The nanobody covered a largely helical patch on a rhodanese domain-containing protein from Actinomycetota, where hydrophobic side chains lay among arginines and glutamines beside a polar loop.

Target sequence: MGDIPQVPATELPDDFTDEPGRVLLDVREDDEWNAGHVRGALHIPLGEIPARLDEIDLDSELLVICHSSGRSMRVLQYLEQVGVDGSCVRGGMLAWLENEKPVQTGSGDSRSSDAGSSGDAK

Starting nanobody: QVQLVESGGGLVQPGGSLRLSCAASGFTLEKYFMIWVRQAPGKGPEWIAYIFGDVATYRDDSTKGRFTISRDNAKNTLYLQMTSLKPEDTALYYCARDGDNYDDFDYRGPGTQVTVSS

At the outset, binder F33 and F52 shared target L46, while F52 and V55 lay against target Y78. In CDR3, D98 and D100 formed salt bridges with target R74 and R71, respectively. All structures and binding effects described here, however plausible, were computed rather than measured. Each mutant was made from, and compared with, the best design so far, called the reference.

The CDR1 replacement M34I ranked better and was kept. Neither side chain had a lasting contact with the target, although the backbone of binder D100 gained a hydrogen bond to target S68. Any benefit was probably indirect, through the seating of the loops.

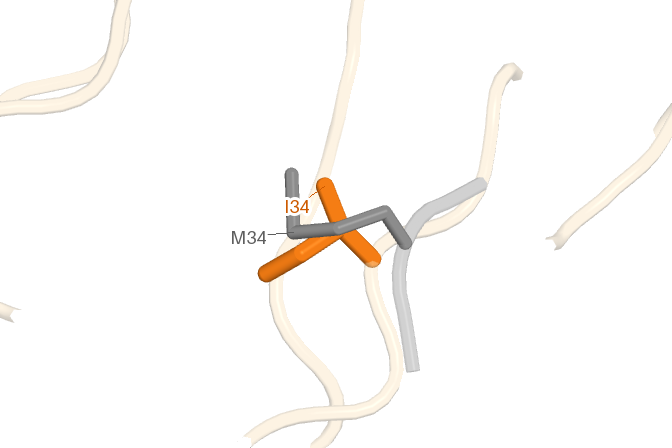
M34I is shown with the old side chain gray and the new one orange; target residues, blue in other close-ups, are too distant to appear. These views use one predicted model apiece and draw its polar contacts as dashes; the text goes by what most predictions agree on, which may be fewer bonds.

With G99K in CDR3, predicted binding was reduced. Glycine had only grazed target R71, and lysine found no steady partner. Binder D100 lost its bond to target S68, and binder Y102 left target M73, suggesting that the loop needed glycine's small size or flexibility.

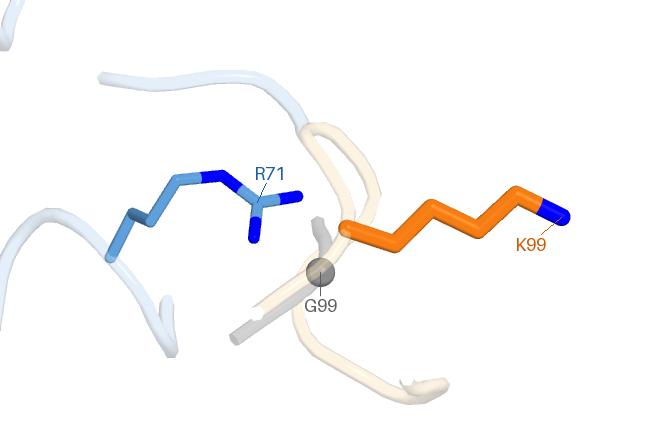
G99K is shown beside target R71.

The CDR2 mutant F52V was predicted to bind far worse. Phenylalanine had rested against target L46, P50 and Y78, a hydrophobic cluster that valine was probably too short to span. The mutant could not be placed reliably on the target, so its contacts were unknown.

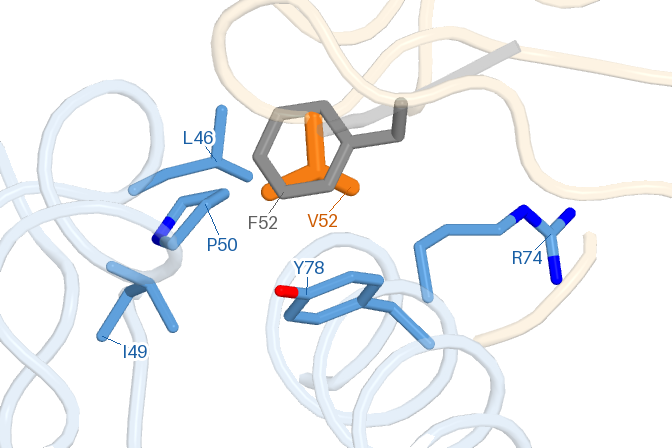
F52V is shown with target L46, I49, P50, R74 and Y78.

Y50F, also in CDR2, improved predicted binding and entered the reference. Removing the hydroxyl cost a hydrogen bond to target Q77, but the ring packed against both R74 and Q77. Binder V55 and T57 gained contacts with target V82 and Q81, respectively. Binder D100 lost its salt bridge to target R71, but also escaped the like charge of target E32 and gained a backbone hydrogen bond with S69. This wider adjustment apparently outweighed the lost polar bonds.

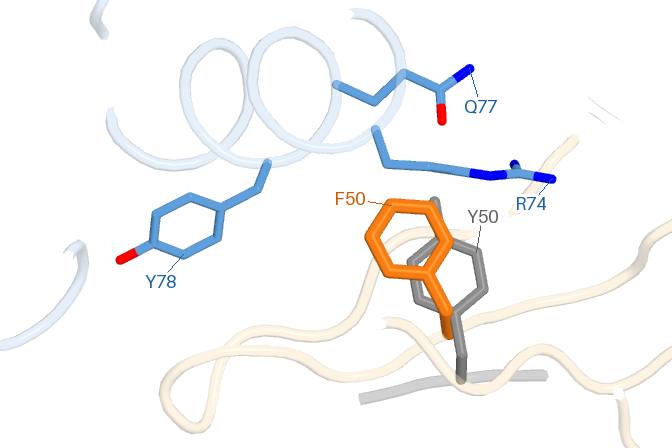
Y50F is shown with target R74, Q77 and Y78.

T57V in CDR2 left predicted binding about the same, and threonine stayed. Valine reached target Q77 and Y78 as well as Q81, while binder F52 and R59 gained contacts with target I49 and M1. Losses between binder V55 and target Q81, and between binder Y102 and target Q77, may have offset these gains.

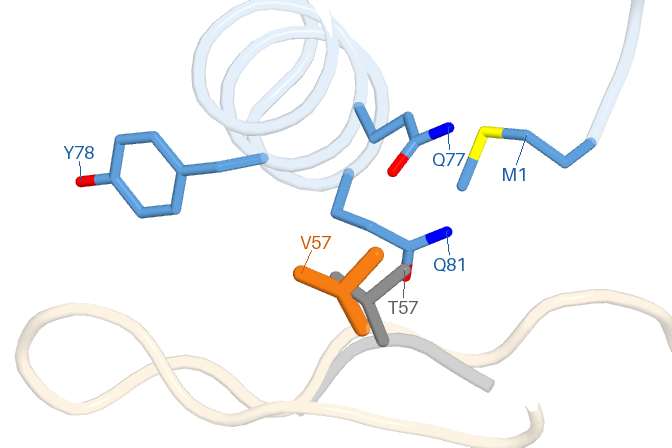
T57V is shown with target M1, Q77, Y78 and Q81.

By the model, the CDR3 mutant D103L was more likely to bind, and it became the reference. Aspartate had formed a salt bridge with target R74, which leucine scarcely reached, but the backbone of binder Y102 gained a hydrogen bond to target S69. With binder D98 already paired to R74, a second acid may have been worth less than a better-placed loop.

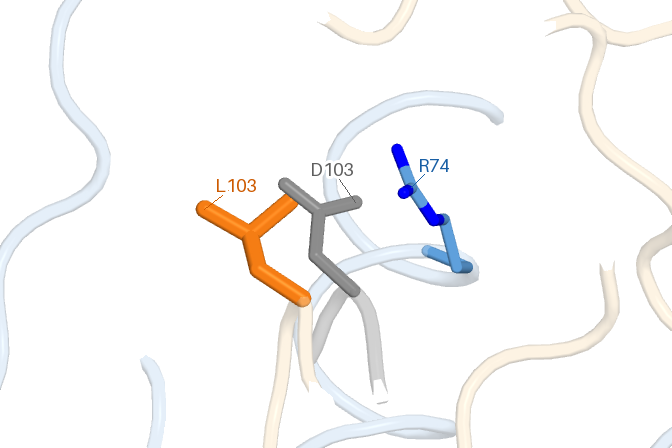
D103L is shown beside target R74.

Y102T, one position earlier in CDR3, ranked worse. Tyrosine had lain across target S69, M73 and R74, with hydrogen bonds to S69 and Q77. Threonine touched G70, M73 and R74 but made neither bond. Binder D98 and D100 also lost packing, and a new hydrogen bond from binder N101 to target S69 evidently did not compensate.

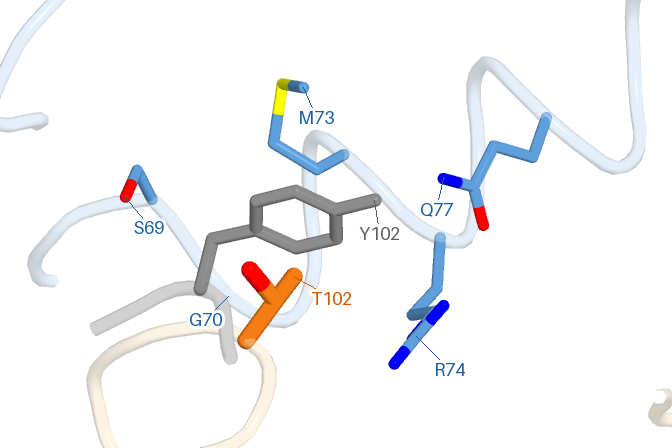
Y102T is shown with target S69, G70, M73, R74 and Q77.

Predicted binding was reduced by D100L in the same loop. Leucine kept the backbone hydrogen bond with target G70, but exchanged the one with S69 for one to S68 and no longer packed against H67. A small polar side chain seemed better suited to this polar stretch of the target.

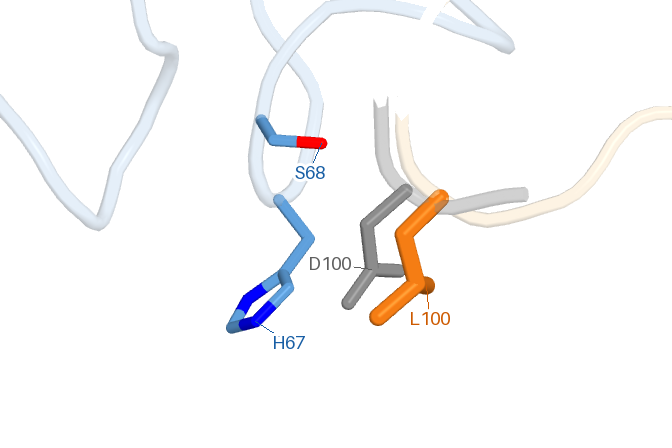
D100L is shown with target H67 and S68.

The CDR1 mutant Y32A was predicted to bind better and was carried forward. Both tyrosine and alanine merely brushed target L46, and nothing changed elsewhere at the interface, so the contacts did not explain the gain.

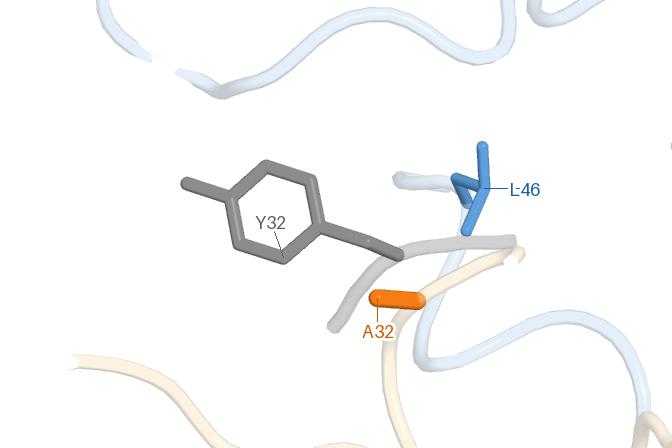
Y32A is shown beside target L46.

Y102D in CDR3 ranked far worse. Aspartate formed a salt bridge with target R74, and binder D100 regained one with R71. However, the tyrosine's packing and hydrogen bonds disappeared, and binder F33 parted from target Y78. Charge pairing appeared to be a poor substitute for a ring covering this surface.

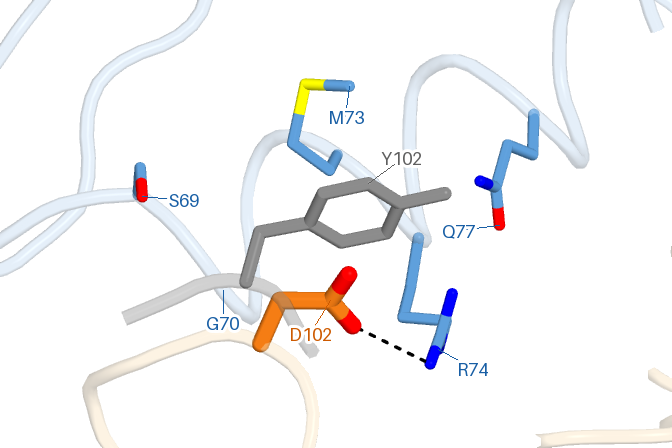
Y102D is shown with target S69, G70, M73, R74 and Q77.

At the same position, Y102M made the nanobody far less likely to bind, by the model. Methionine preserved packing against target M73 and R74 but lost the bonds to S69 and Q77, while binder D100 shifted its packing from target H67 to S68. Together, these three replacements suggested that the site favored tyrosine's combination of a flat ring and a hydrogen-bonding tip.

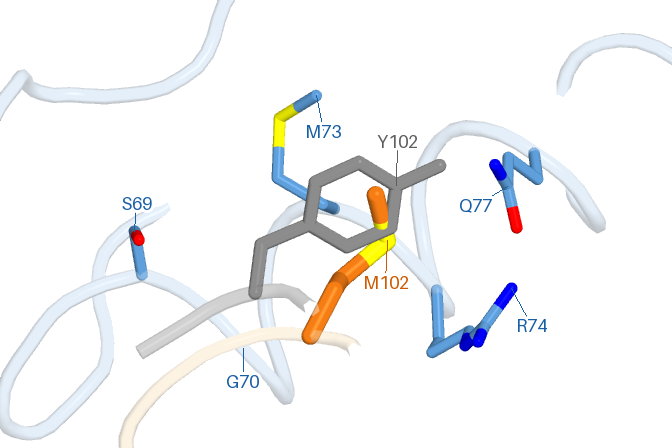
Y102M is shown with target S69, G70, M73, R74 and Q77.

In CDR2, F52M greatly reduced predicted binding. Methionine still reached target L46, P50 and Y78, yet binder F33 lost contact with target V75 and Y78. Since valine had also fared badly, hydrophobicity alone seemed insufficient. The rigid phenyl ring may have both filled the site and supported the packing of F33.

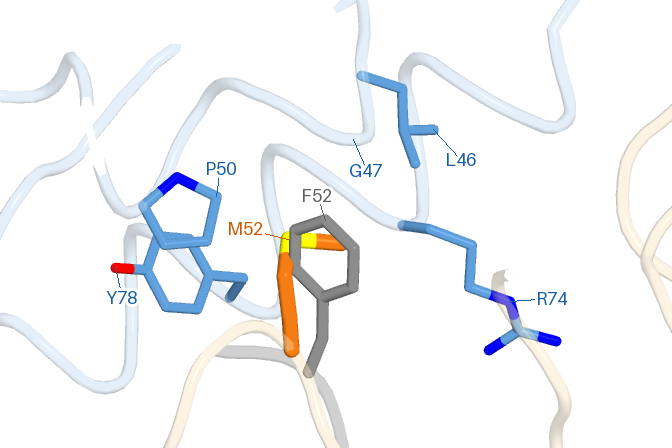
F52M is shown with target L46, G47, P50, R74 and Y78.

The CDR2 replacement T57I was predicted to bind worse. Like valine, isoleucine added target Q77 and Y78 to the contact with Q81, but here binder F33 lost its contact with Y78. As valine had been tolerated, the extra bulk may have disturbed nearby packing.

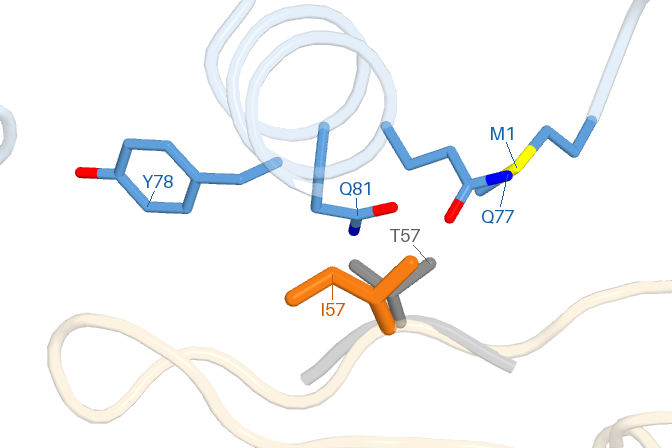
T57I is shown with target M1, Q77, Y78 and Q81.

Y58F, next along CDR2, ranked about level with the reference and was not kept. Either ring made only glancing contact with target M1, so the hydroxyl probably contributed little.

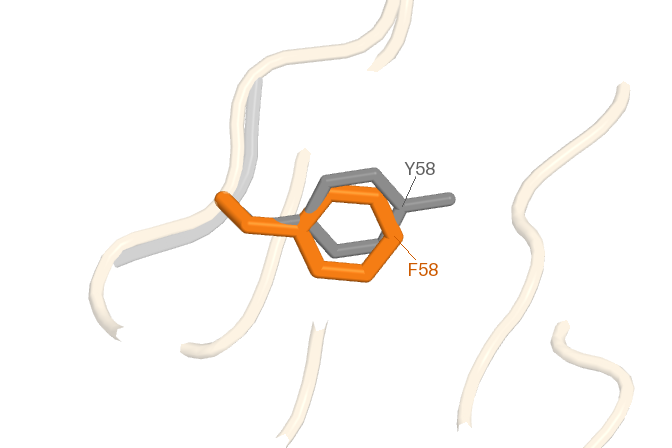
Y58F is shown with no target residue near enough to be drawn.

Predicted binding was essentially unchanged by K31L in CDR1, and lysine remained. It had packed against target G47, whereas leucine only skimmed L46 and G47. Neither the charge nor that contact appeared important.

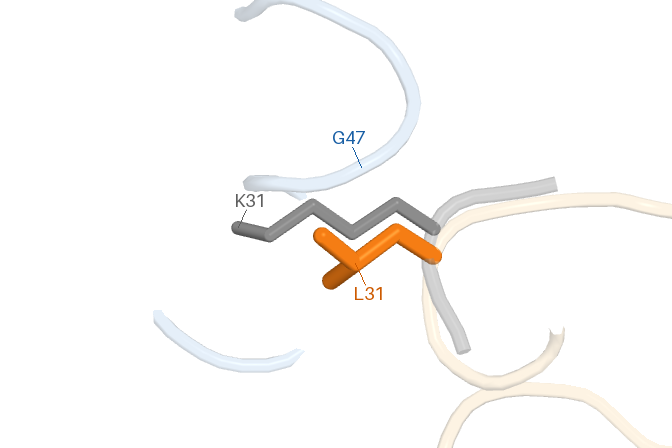
K31L is shown beside target G47.

The CDR2 mutant G53A was about as likely to bind as the reference, by the model, and was set aside. Its methyl group turned a faint contact with target P50 and Y78 into closer packing. There seemed to be room for it, but no clear benefit.

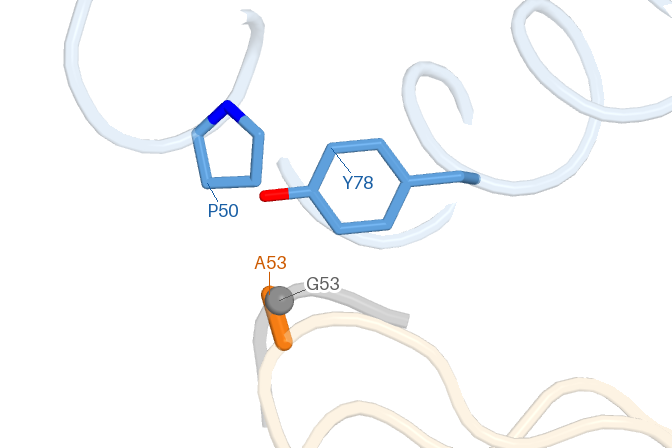
G53A is shown with target P50 and Y78.

The best design overall combined Y32A, M34I, Y50F and D103L. It ranked far better than the starting nanobody, and its interface was predicted with confidence.

Final nanobody: QVQLVESGGGLVQPGGSLRLSCAASGFTLEKAFIIWVRQAPGKGPEWIAFIFGDVATYRDDSTKGRFTISRDNAKNTLYLQMTSLKPEDTALYYCARDGDNYLDFDYRGPGTQVTVSS

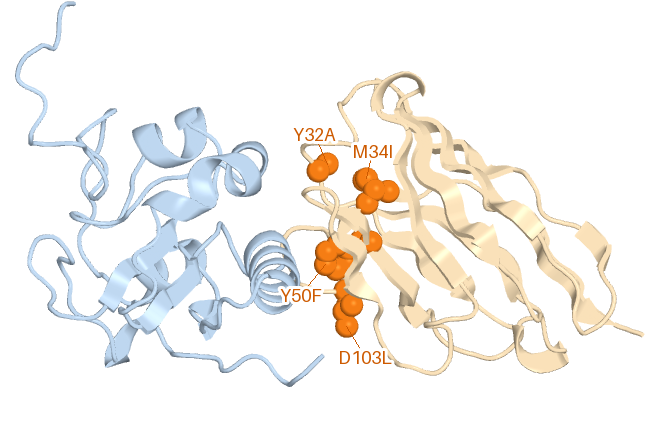
The final complex is shown with the target pale blue, the binder pale orange and the side chains that differ from the start as orange spheres.

Against this target, the predictions favored an interface built on aromatic side chains. Binder position 52 did best with phenylalanine against target L46, P50 and Y78, and position 102 with tyrosine lying over target M73 and R74 and bonding to Q77. Position 50 preferred phenylalanine to tyrosine beside target R74 and Q77. Binder F33 and V55 extended the hydrophobic contact and D98 paired with target R74, although none of these three was varied. Near target H67 to G70, the predictions favored backbone hydrogen bonds from a CDR3 that retained G99 and D100. Alanine at binder position 32, isoleucine at 34 and leucine at 103 were favored despite little or no direct contact.

The changes to avoid, by the model, were removing the rings at binder positions 52 and 102, and introducing lysine at 99, leucine at 100 or isoleucine at 57. An added contact or salt bridge was no guarantee of better predicted binding, especially when the existing aromatic packing suffered.